Q: A lone histidine sits in a loop at the binding site of this target, a SnoaL-like domain-containing protein from Pseudomonadota. The design facing it is a 67-residue minibinder.

The target sequence: MGAEKMNRAAAECFVAAWCANWCRVDIEAVVAHLADNAEMRSPLALKLTDSPIVTGAENIRAYWQRAYGHVESADLKILNWSWDDTIARLTVWWQLDDTRASEFMDFDDAGRVVRSEAFYGK

The starting binder: SVTSRDLFKLFMRKLYEFSGEAVQAFLTALETNDPKDIRKAYEILYSNGHYELAELVYRYLKQVEAQ

Computed backbone of the complex, before any changes:
Amino acid sequence: MGAEKMNRAAAECFVAAWCANWCRVDIEAVVAHLADNAEMRSPLALKLTDSPIVTGAENIRAYWQRAYGHVESADLKILNWSWDDTIARLTVWWQLDDTRASEFMDFDDAGRVVRSEAFYGK
Amino acid sequence: SVTSRDLFKLFMRKLYEFSGEAVQAFLTALETNDPKDIRKAYEILYSNGHYELAELVYRYLKQVEAQ
């Protein structure tokens, strides 16, 4: 990916790619979108580690492999999404099987994800 | 038959209810697919009162042992 700032059109493409990559559980493809120093929070990560945040793309890769590496495919659907150009934030409402969640992802000026947090609910 | 995906779906639906110990044991069982790890996950889930998932894990264990 070139060093280009995200906009709404790029966010739409990202959402499609993100969904497809998670449906295949292609962890390397998802990690490729992260800044090296990305921070991630999720309810599952909190249960697996002693930290509320997983910091660093390498640590996030390891976490995702532990949590999802046993799954060959997933039924992930994007229910809705929005892009806020003023803060470079993508917000996604998604469903994995019968579990719904919302998640935000913040992007840096090079179009990489620097922060994310998922919120599980019904 | 019960698949690992069936187990994971129920696990994610009830994620907030599980202790860290239960989460770690469950994910280890799915990662290794080793009967000893699957049985350990079953025992932890059952002792913690997570009977629905524990029952599915036990059925899965019996399928794995039969292979």
């Amino acid at each position: 990916m070139g060093a280009e700032k995200m906009n709404r059109a790029a966010a739409e493409c990202f959402v499609a790619a993100w969904c497809a990559n998670w449906c295949r559980v292609d962890i390397e493809a998802v990690v490729a979108h992260l800044a090296d120093n990305a921070e991630m929070r999720s309810p599952l990560a909190l249960k697996l580690t002693d930290s509320p945040i997983v910091t660093g793309a390498e640590n996030i890769r390891a976490y995702w492999q532990r949590a999802y590496g046993h799954v060959e495919s997933a039924d992930l659907k994007i229910l809705n999404w929005s892009w806020d150009d003023t803060i470079a934030r993508l917000t996604v409402w998604w469903q994995l099987d019968d579990t719904r969640a919302s998640e935000f992802m913040d992007f840096d000026d090079a179009g990489r994800v620097v922060r994310s947090e998922a919120f599980y609910g019904k | 038959s019960v698949t690992s995906r069936d187990l994971f779906k129920l696990f994610m639906r009830k994620l907030y209810e599980f202790s860290g110990e239960a989460v770690q044991a469950f994910l280890t069982a799915l990662e290794t697919n080793d009967p000893k790890d699957i049985r350990k996950a079953y025992e932890i889930l059952y002792s913690n009162g997570h009977y629905e998932l524990a029952e599915l894990v036990y059925r899965y264990l019996k399928q794995v042992e039969a292979q």

How do they meet?

A: All structures and outcomes here come from prediction, and none is measured. That histidine, target H70, lies against binder F8 and L30. The binder's first helix also covers target P43, L44 and Y120 and forms salt bridges with D97 and D98. Its second helix runs past target K47, L48 and R66. Each round is compared with the parent sequence, meaning the best design so far.

Q: Is the R5L variant better, worse or the same as the parent sequence for binding the target?

A: About the same, by prediction. In the first helix, binder R5 forms a salt bridge with target D97 and a hydrogen bond to the S73 backbone. Leucine only grazes V71 and S73, so those polar links seem dispensable. The parent sequence keeps R5.

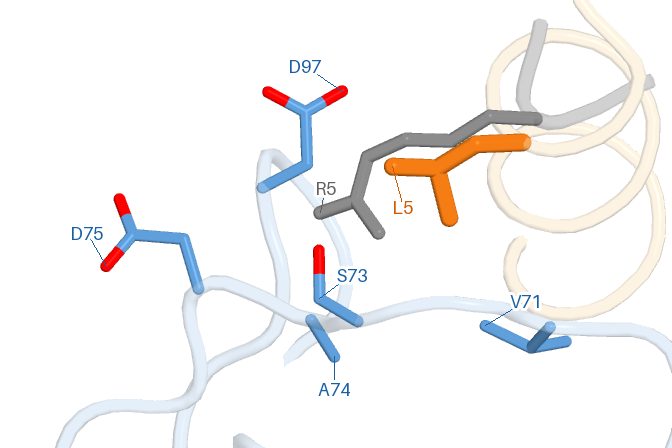
R5L is shown near target V71, S73 and D97, with the old side chain gray, the new one orange and target residues blue. These views use one predicted model apiece and draw its polar contacts as dashes; only those that persist from model to model count as bonds in the text.

Q: Does R13A with F18I make a better or a worse binder?

A: Neither; predicted binding stays comparable, and neither mutation is kept. Binder A13 gives up the salt bridge to target D98 and just brushes T99. In the binder's loop, I18 retains the hydrogen bond to target K47, which uses the binder's backbone and so need not depend on the side chain. The backbone of binder Y16 also gains a bond to K47.

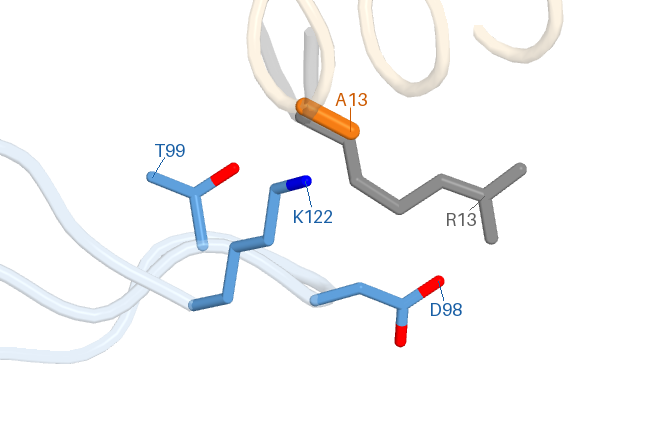
R13A is shown with target D98, T99 and K122.

Q: What would you expect from S4K?

A: Expect stronger binding, probably. Binder S4, in the first helix, has no lasting contact, while the longer lysine just reaches target H70. So faint a touch hardly explains the gain. S4K joins the parent sequence.

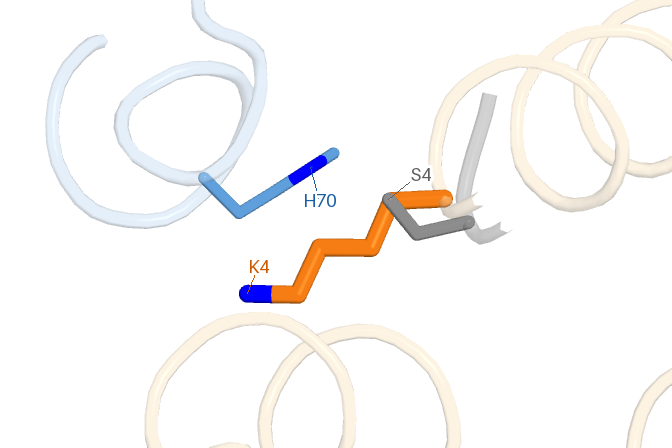
S4K is shown with target H70.

Q: Is V23L an upgrade or a downgrade?

A: Neither; it is modelled as a sideways move, so V23 stays. This second-helix valine rests against target K47 and L48. Leucine reaches L44 as well, but binder F11 loses its contact there, so the changes may offset each other.

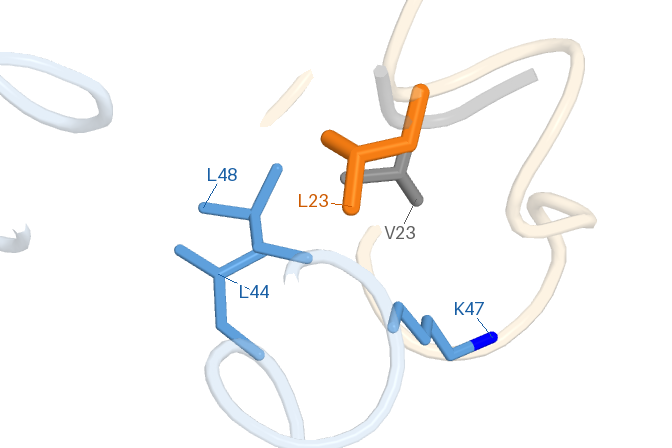
V23L is shown with target L44, K47 and L48.

Q: Summarise the binding consequence of R5V with L30K.

A: Greatly reduced binding is predicted, and both are dropped. In the parent sequence, binder R5 meets target A74 and D97, and binder L30 leans on H70. The variant cannot be placed reliably, so its contacts are unknown. Since position 5 tolerates leucine, the charged lysine beside H70 is the likelier cause, though this round cannot separate the mutations.

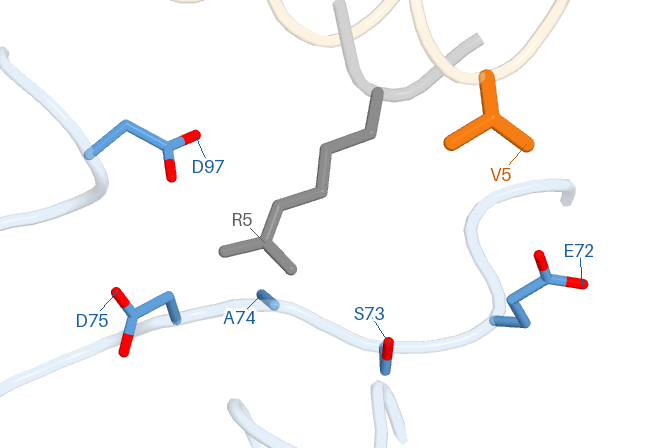
R5V is shown with target S73, A74 and D97.

Q: For L30Y, which way does binding move, if at all?

A: Sharply downward, in the prediction, so L30 stays. The leucine sits against target H70 from the second helix, whereas the tyrosine variant has no dependable bound arrangement. A large ring with a hydroxyl may simply not fit where a compact aliphatic side chain does.

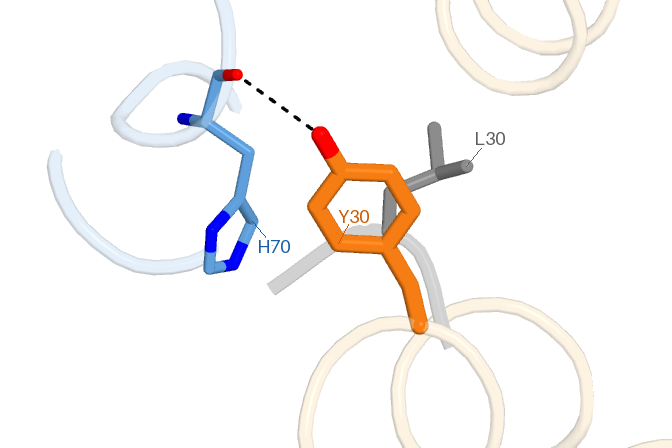
L30Y is shown with target H70.

Q: Is T28N with E31N better, worse or the same?

A: Far better, as computed, and both enter the parent sequence. Beforehand, these second-helix residues both engage target R66, T28 by a hydrogen bond and E31 by a salt bridge. Binder N28 has no persistent contact, but N31 hydrogen-bonds to the backbone of target R66 and H70 and nestles against H70. An amide can both donate and accept hydrogen bonds, which suits exposed backbone. That points toward N31, although neither mutation is isolated here.

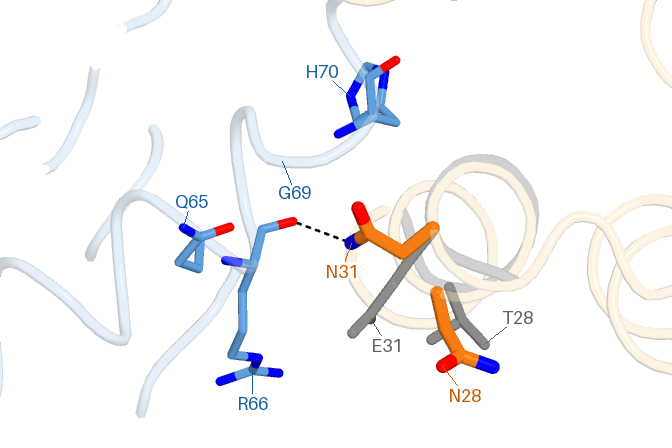
E31N and T28N are shown with target Q65, R66, G69 and H70.

Q: Does F11H with L30E give a better or a worse binder?

A: A far worse one, by prediction, so neither is kept. Binder F11 normally covers target L44, and binder L30 covers H70. With both made more polar, no trustworthy complex emerges. Lost hydrophobic packing is a plausible reason, but the blame cannot be apportioned.

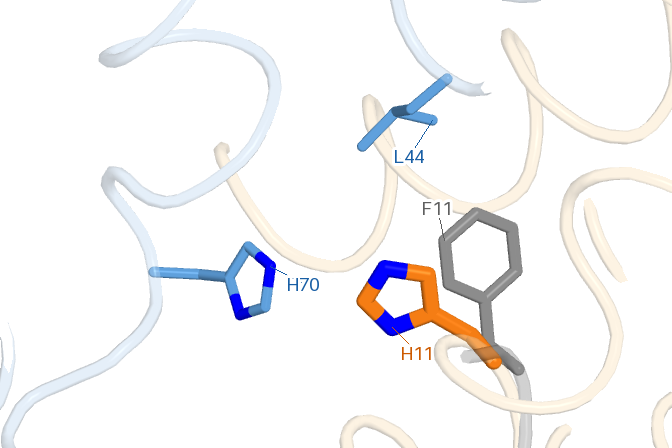
F11H is shown with target L44 and H70, with the variant laid onto the earlier design's pose.

Q: What would you expect if N31D were applied?

A: Expect much weaker binding, so N31 stays. Aspartate is nearly the same shape, yet it holds neither the bonds to the target's R66 and H70 backbone nor the packing on H70. Its charged side chain cannot donate a hydrogen bond, which suggests that the neutral amide matters.

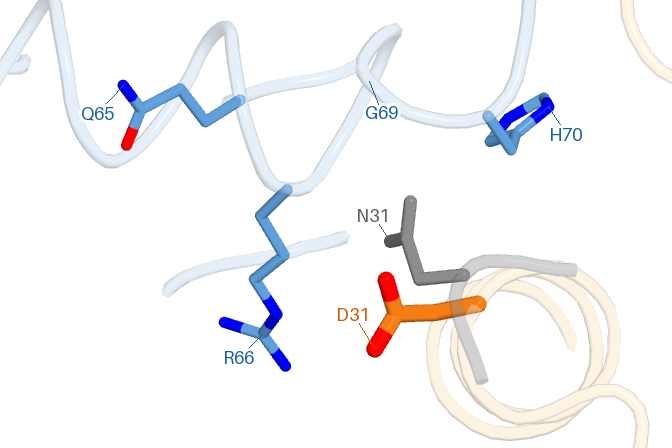
N31D is shown with target R66, G69 and H70.

Q: Is L15M with N31T an upgrade or a downgrade?

A: A predicted downgrade, and both are left behind. In the first helix, binder M15 keeps leucine's contacts with target P43, L44 and Y120 and adds K47. Binder T31 only skims R66 and H70, perhaps being too short to make asparagine's bonds. That looks the likelier cost, though methionine may contribute.

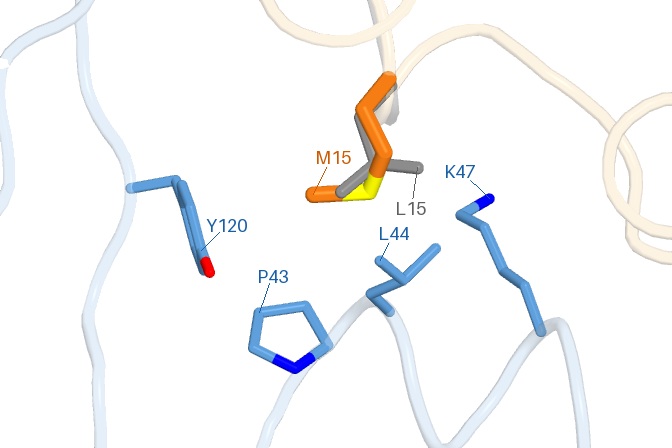
L15M is shown with target P43, L44, K47 and Y120.

Q: What is the binding consequence of R13L?

A: Essentially unaltered binding is predicted, and R13 remains. Leucine lies against target D98 in place of arginine's salt bridge. Together with the round containing R13A, this suggests the charge pair adds little, as is common for salt bridges exposed to water.

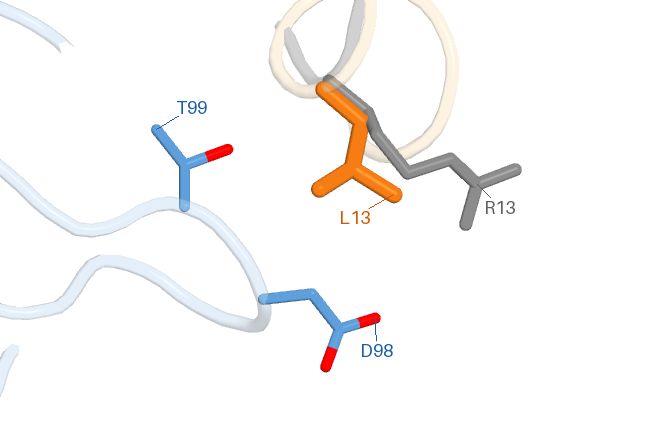
R13L is shown with target D98 and T99.

Q: For N31R, what is the direction of any change?

A: Downward: modelled binding deteriorates greatly, and N31 is retained. Arginine loses the bonds to the target's R66 and H70 backbone and makes only glancing contact with H70. It can donate hydrogen bonds, so donation alone seems insufficient. It is probably too long, and its charge may be unwelcome near target R66.

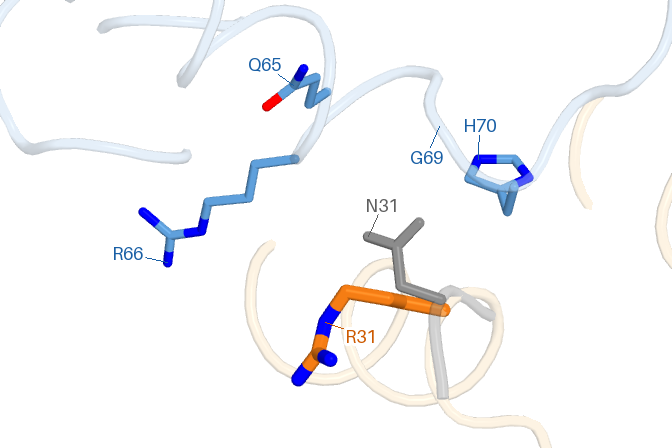
N31R is shown with target Q65, R66 and H70.

Q: Is Y16D better, worse or the same as the parent sequence?

A: Better, by prediction, and it is carried forward. In the first helix, binder Y16 packs against target P43 and Y120 and hydrogen-bonds to the Y120 backbone. Aspartate gives these up, keeping only the bond from its own backbone to target K47. Meanwhile, binder Q24 trades a hydrogen bond to the K47 backbone for bonds to the L48 backbone and D50. The binder may settle differently, or the negative charge may suit nearby K47, but the contacts leave the cause open.

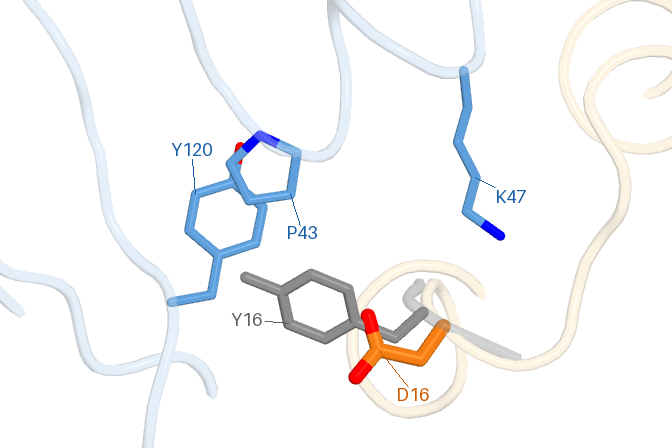
Y16D is shown with target P43, K47 and Y120.

Q: Do L15D and V23I turn this into a better or a worse binder?

A: A much worse binder is predicted, and neither is adopted. Binder L15 sits among target P43, L44, K47 and Y120, while binder V23 meets K47 and L48. The variant has no reliable placement. Putting a charge into that largely hydrophobic patch probably costs more than slightly enlarging valine, though the effects are not separated.

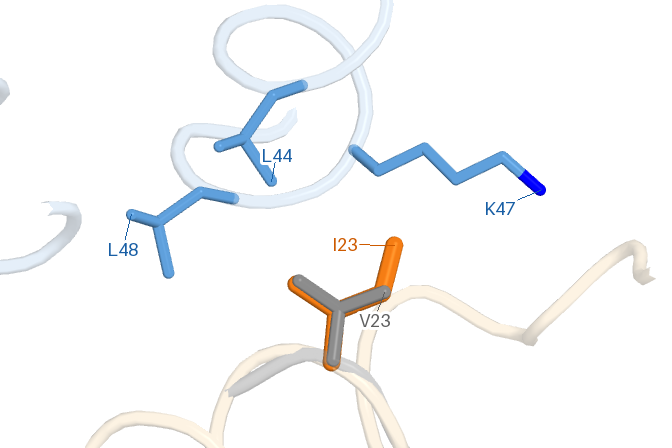
V23I is shown with target L44, K47 and L48, with the variant superimposed on the earlier design's pose.

Q: What should be expected of F8T?

A: Expect weaker binding, likely, so F8 stays. Its ring spans target Y68 and H70 from the first helix, while threonine scarcely reaches H70. Binder N31 also loses its packing on H70, and binder Q24 its bond to D50. The large ring may therefore help seat the second helix too.

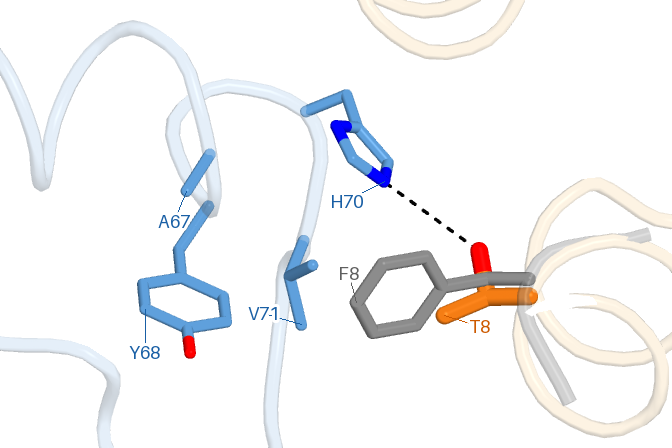
F8T is shown with target Y68, H70 and V71.

Q: Is E17D an upgrade or a downgrade?

A: Neither; the prediction is a sideways move, and E17 stays. At the end of the first helix, this glutamate only brushes target K47, and the shorter aspartate makes no regular contact. The bond from binder Q24 to target D50 also disappears, suggesting that it is not essential.

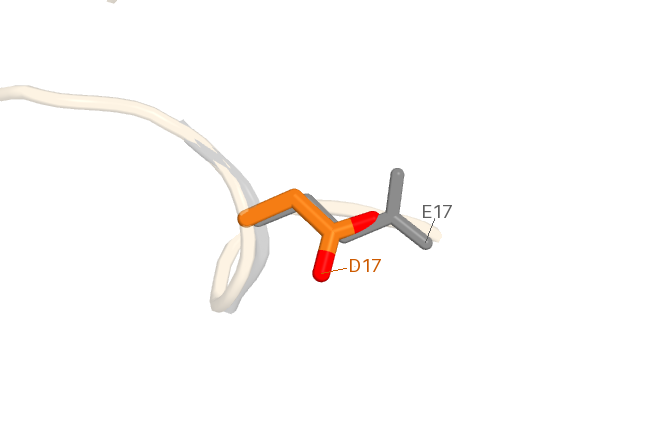
E17D is shown with no target residue near enough to be drawn.

Q: Summarise what L27I does to binding.

A: Computed binding is about unaltered, so L27 remains. In the second helix, isoleucine keeps leucine's contact with target L48 and adds R66, while binder Q24 gains a bond to the K47 backbone. Either aliphatic shape seems to fit, and the added contacts bring no clear benefit.

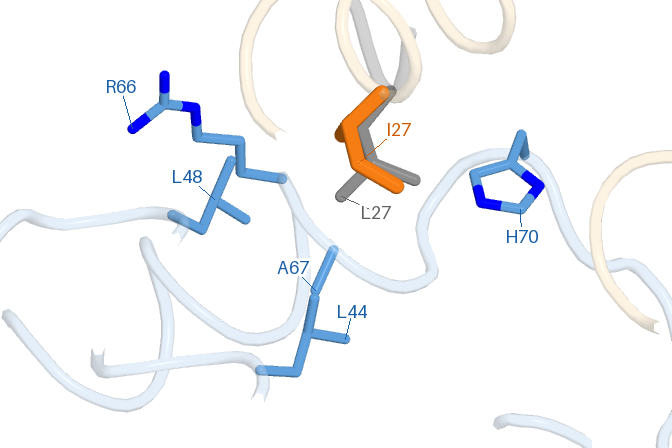
L27I is shown with target L44, L48 and R66.

Q: Which design comes out best overall?

A: The one carrying S4K, Y16D, T28N and E31N. It is predicted to bind far better than the start, and its interface is modelled with confidence.

Its sequence: SVTKRDLFKLFMRKLDEFSGEAVQAFLNALNTNDPKDIRKAYEILYSNGHYELAELVYRYLKQVEAQ

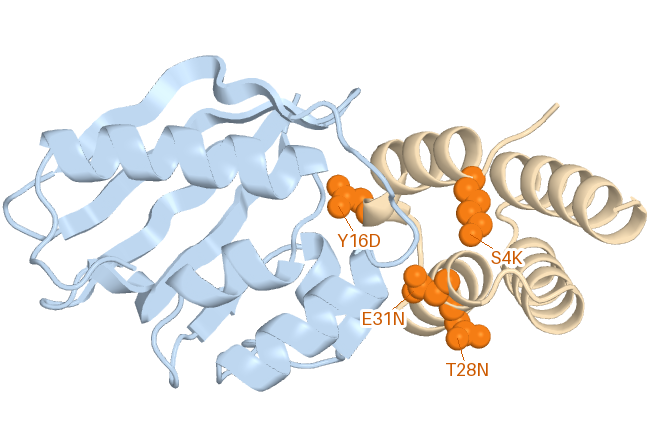
The whole final complex is shown with the target pale blue, the binder pale orange and the side chains that differ from the start as orange spheres.

Q: What does this target want from a binder?

A: The predictions favor surrounding target H70 with a large aromatic ring at binder position 8, leucine at 30 and asparagine at 31, whose small neutral amide bonds to the target backbone. They also favor hydrophobic cover over target P43, L44, L48 and Y120, supplied by binder F11, M12, L15, V23 and L27, with the binder's backbone bonding to target K47. Lysine at 4 and aspartate at 16 are preferred for less clear reasons, while the salt bridges from positions 5 and 13 each appear replaceable.

The predictions argue against threonine at 8, tyrosine at 30, and aspartate or arginine at 31. On the less direct evidence of paired mutations, they also discourage histidine at 11, threonine at 31 and a charge at 15 or 30.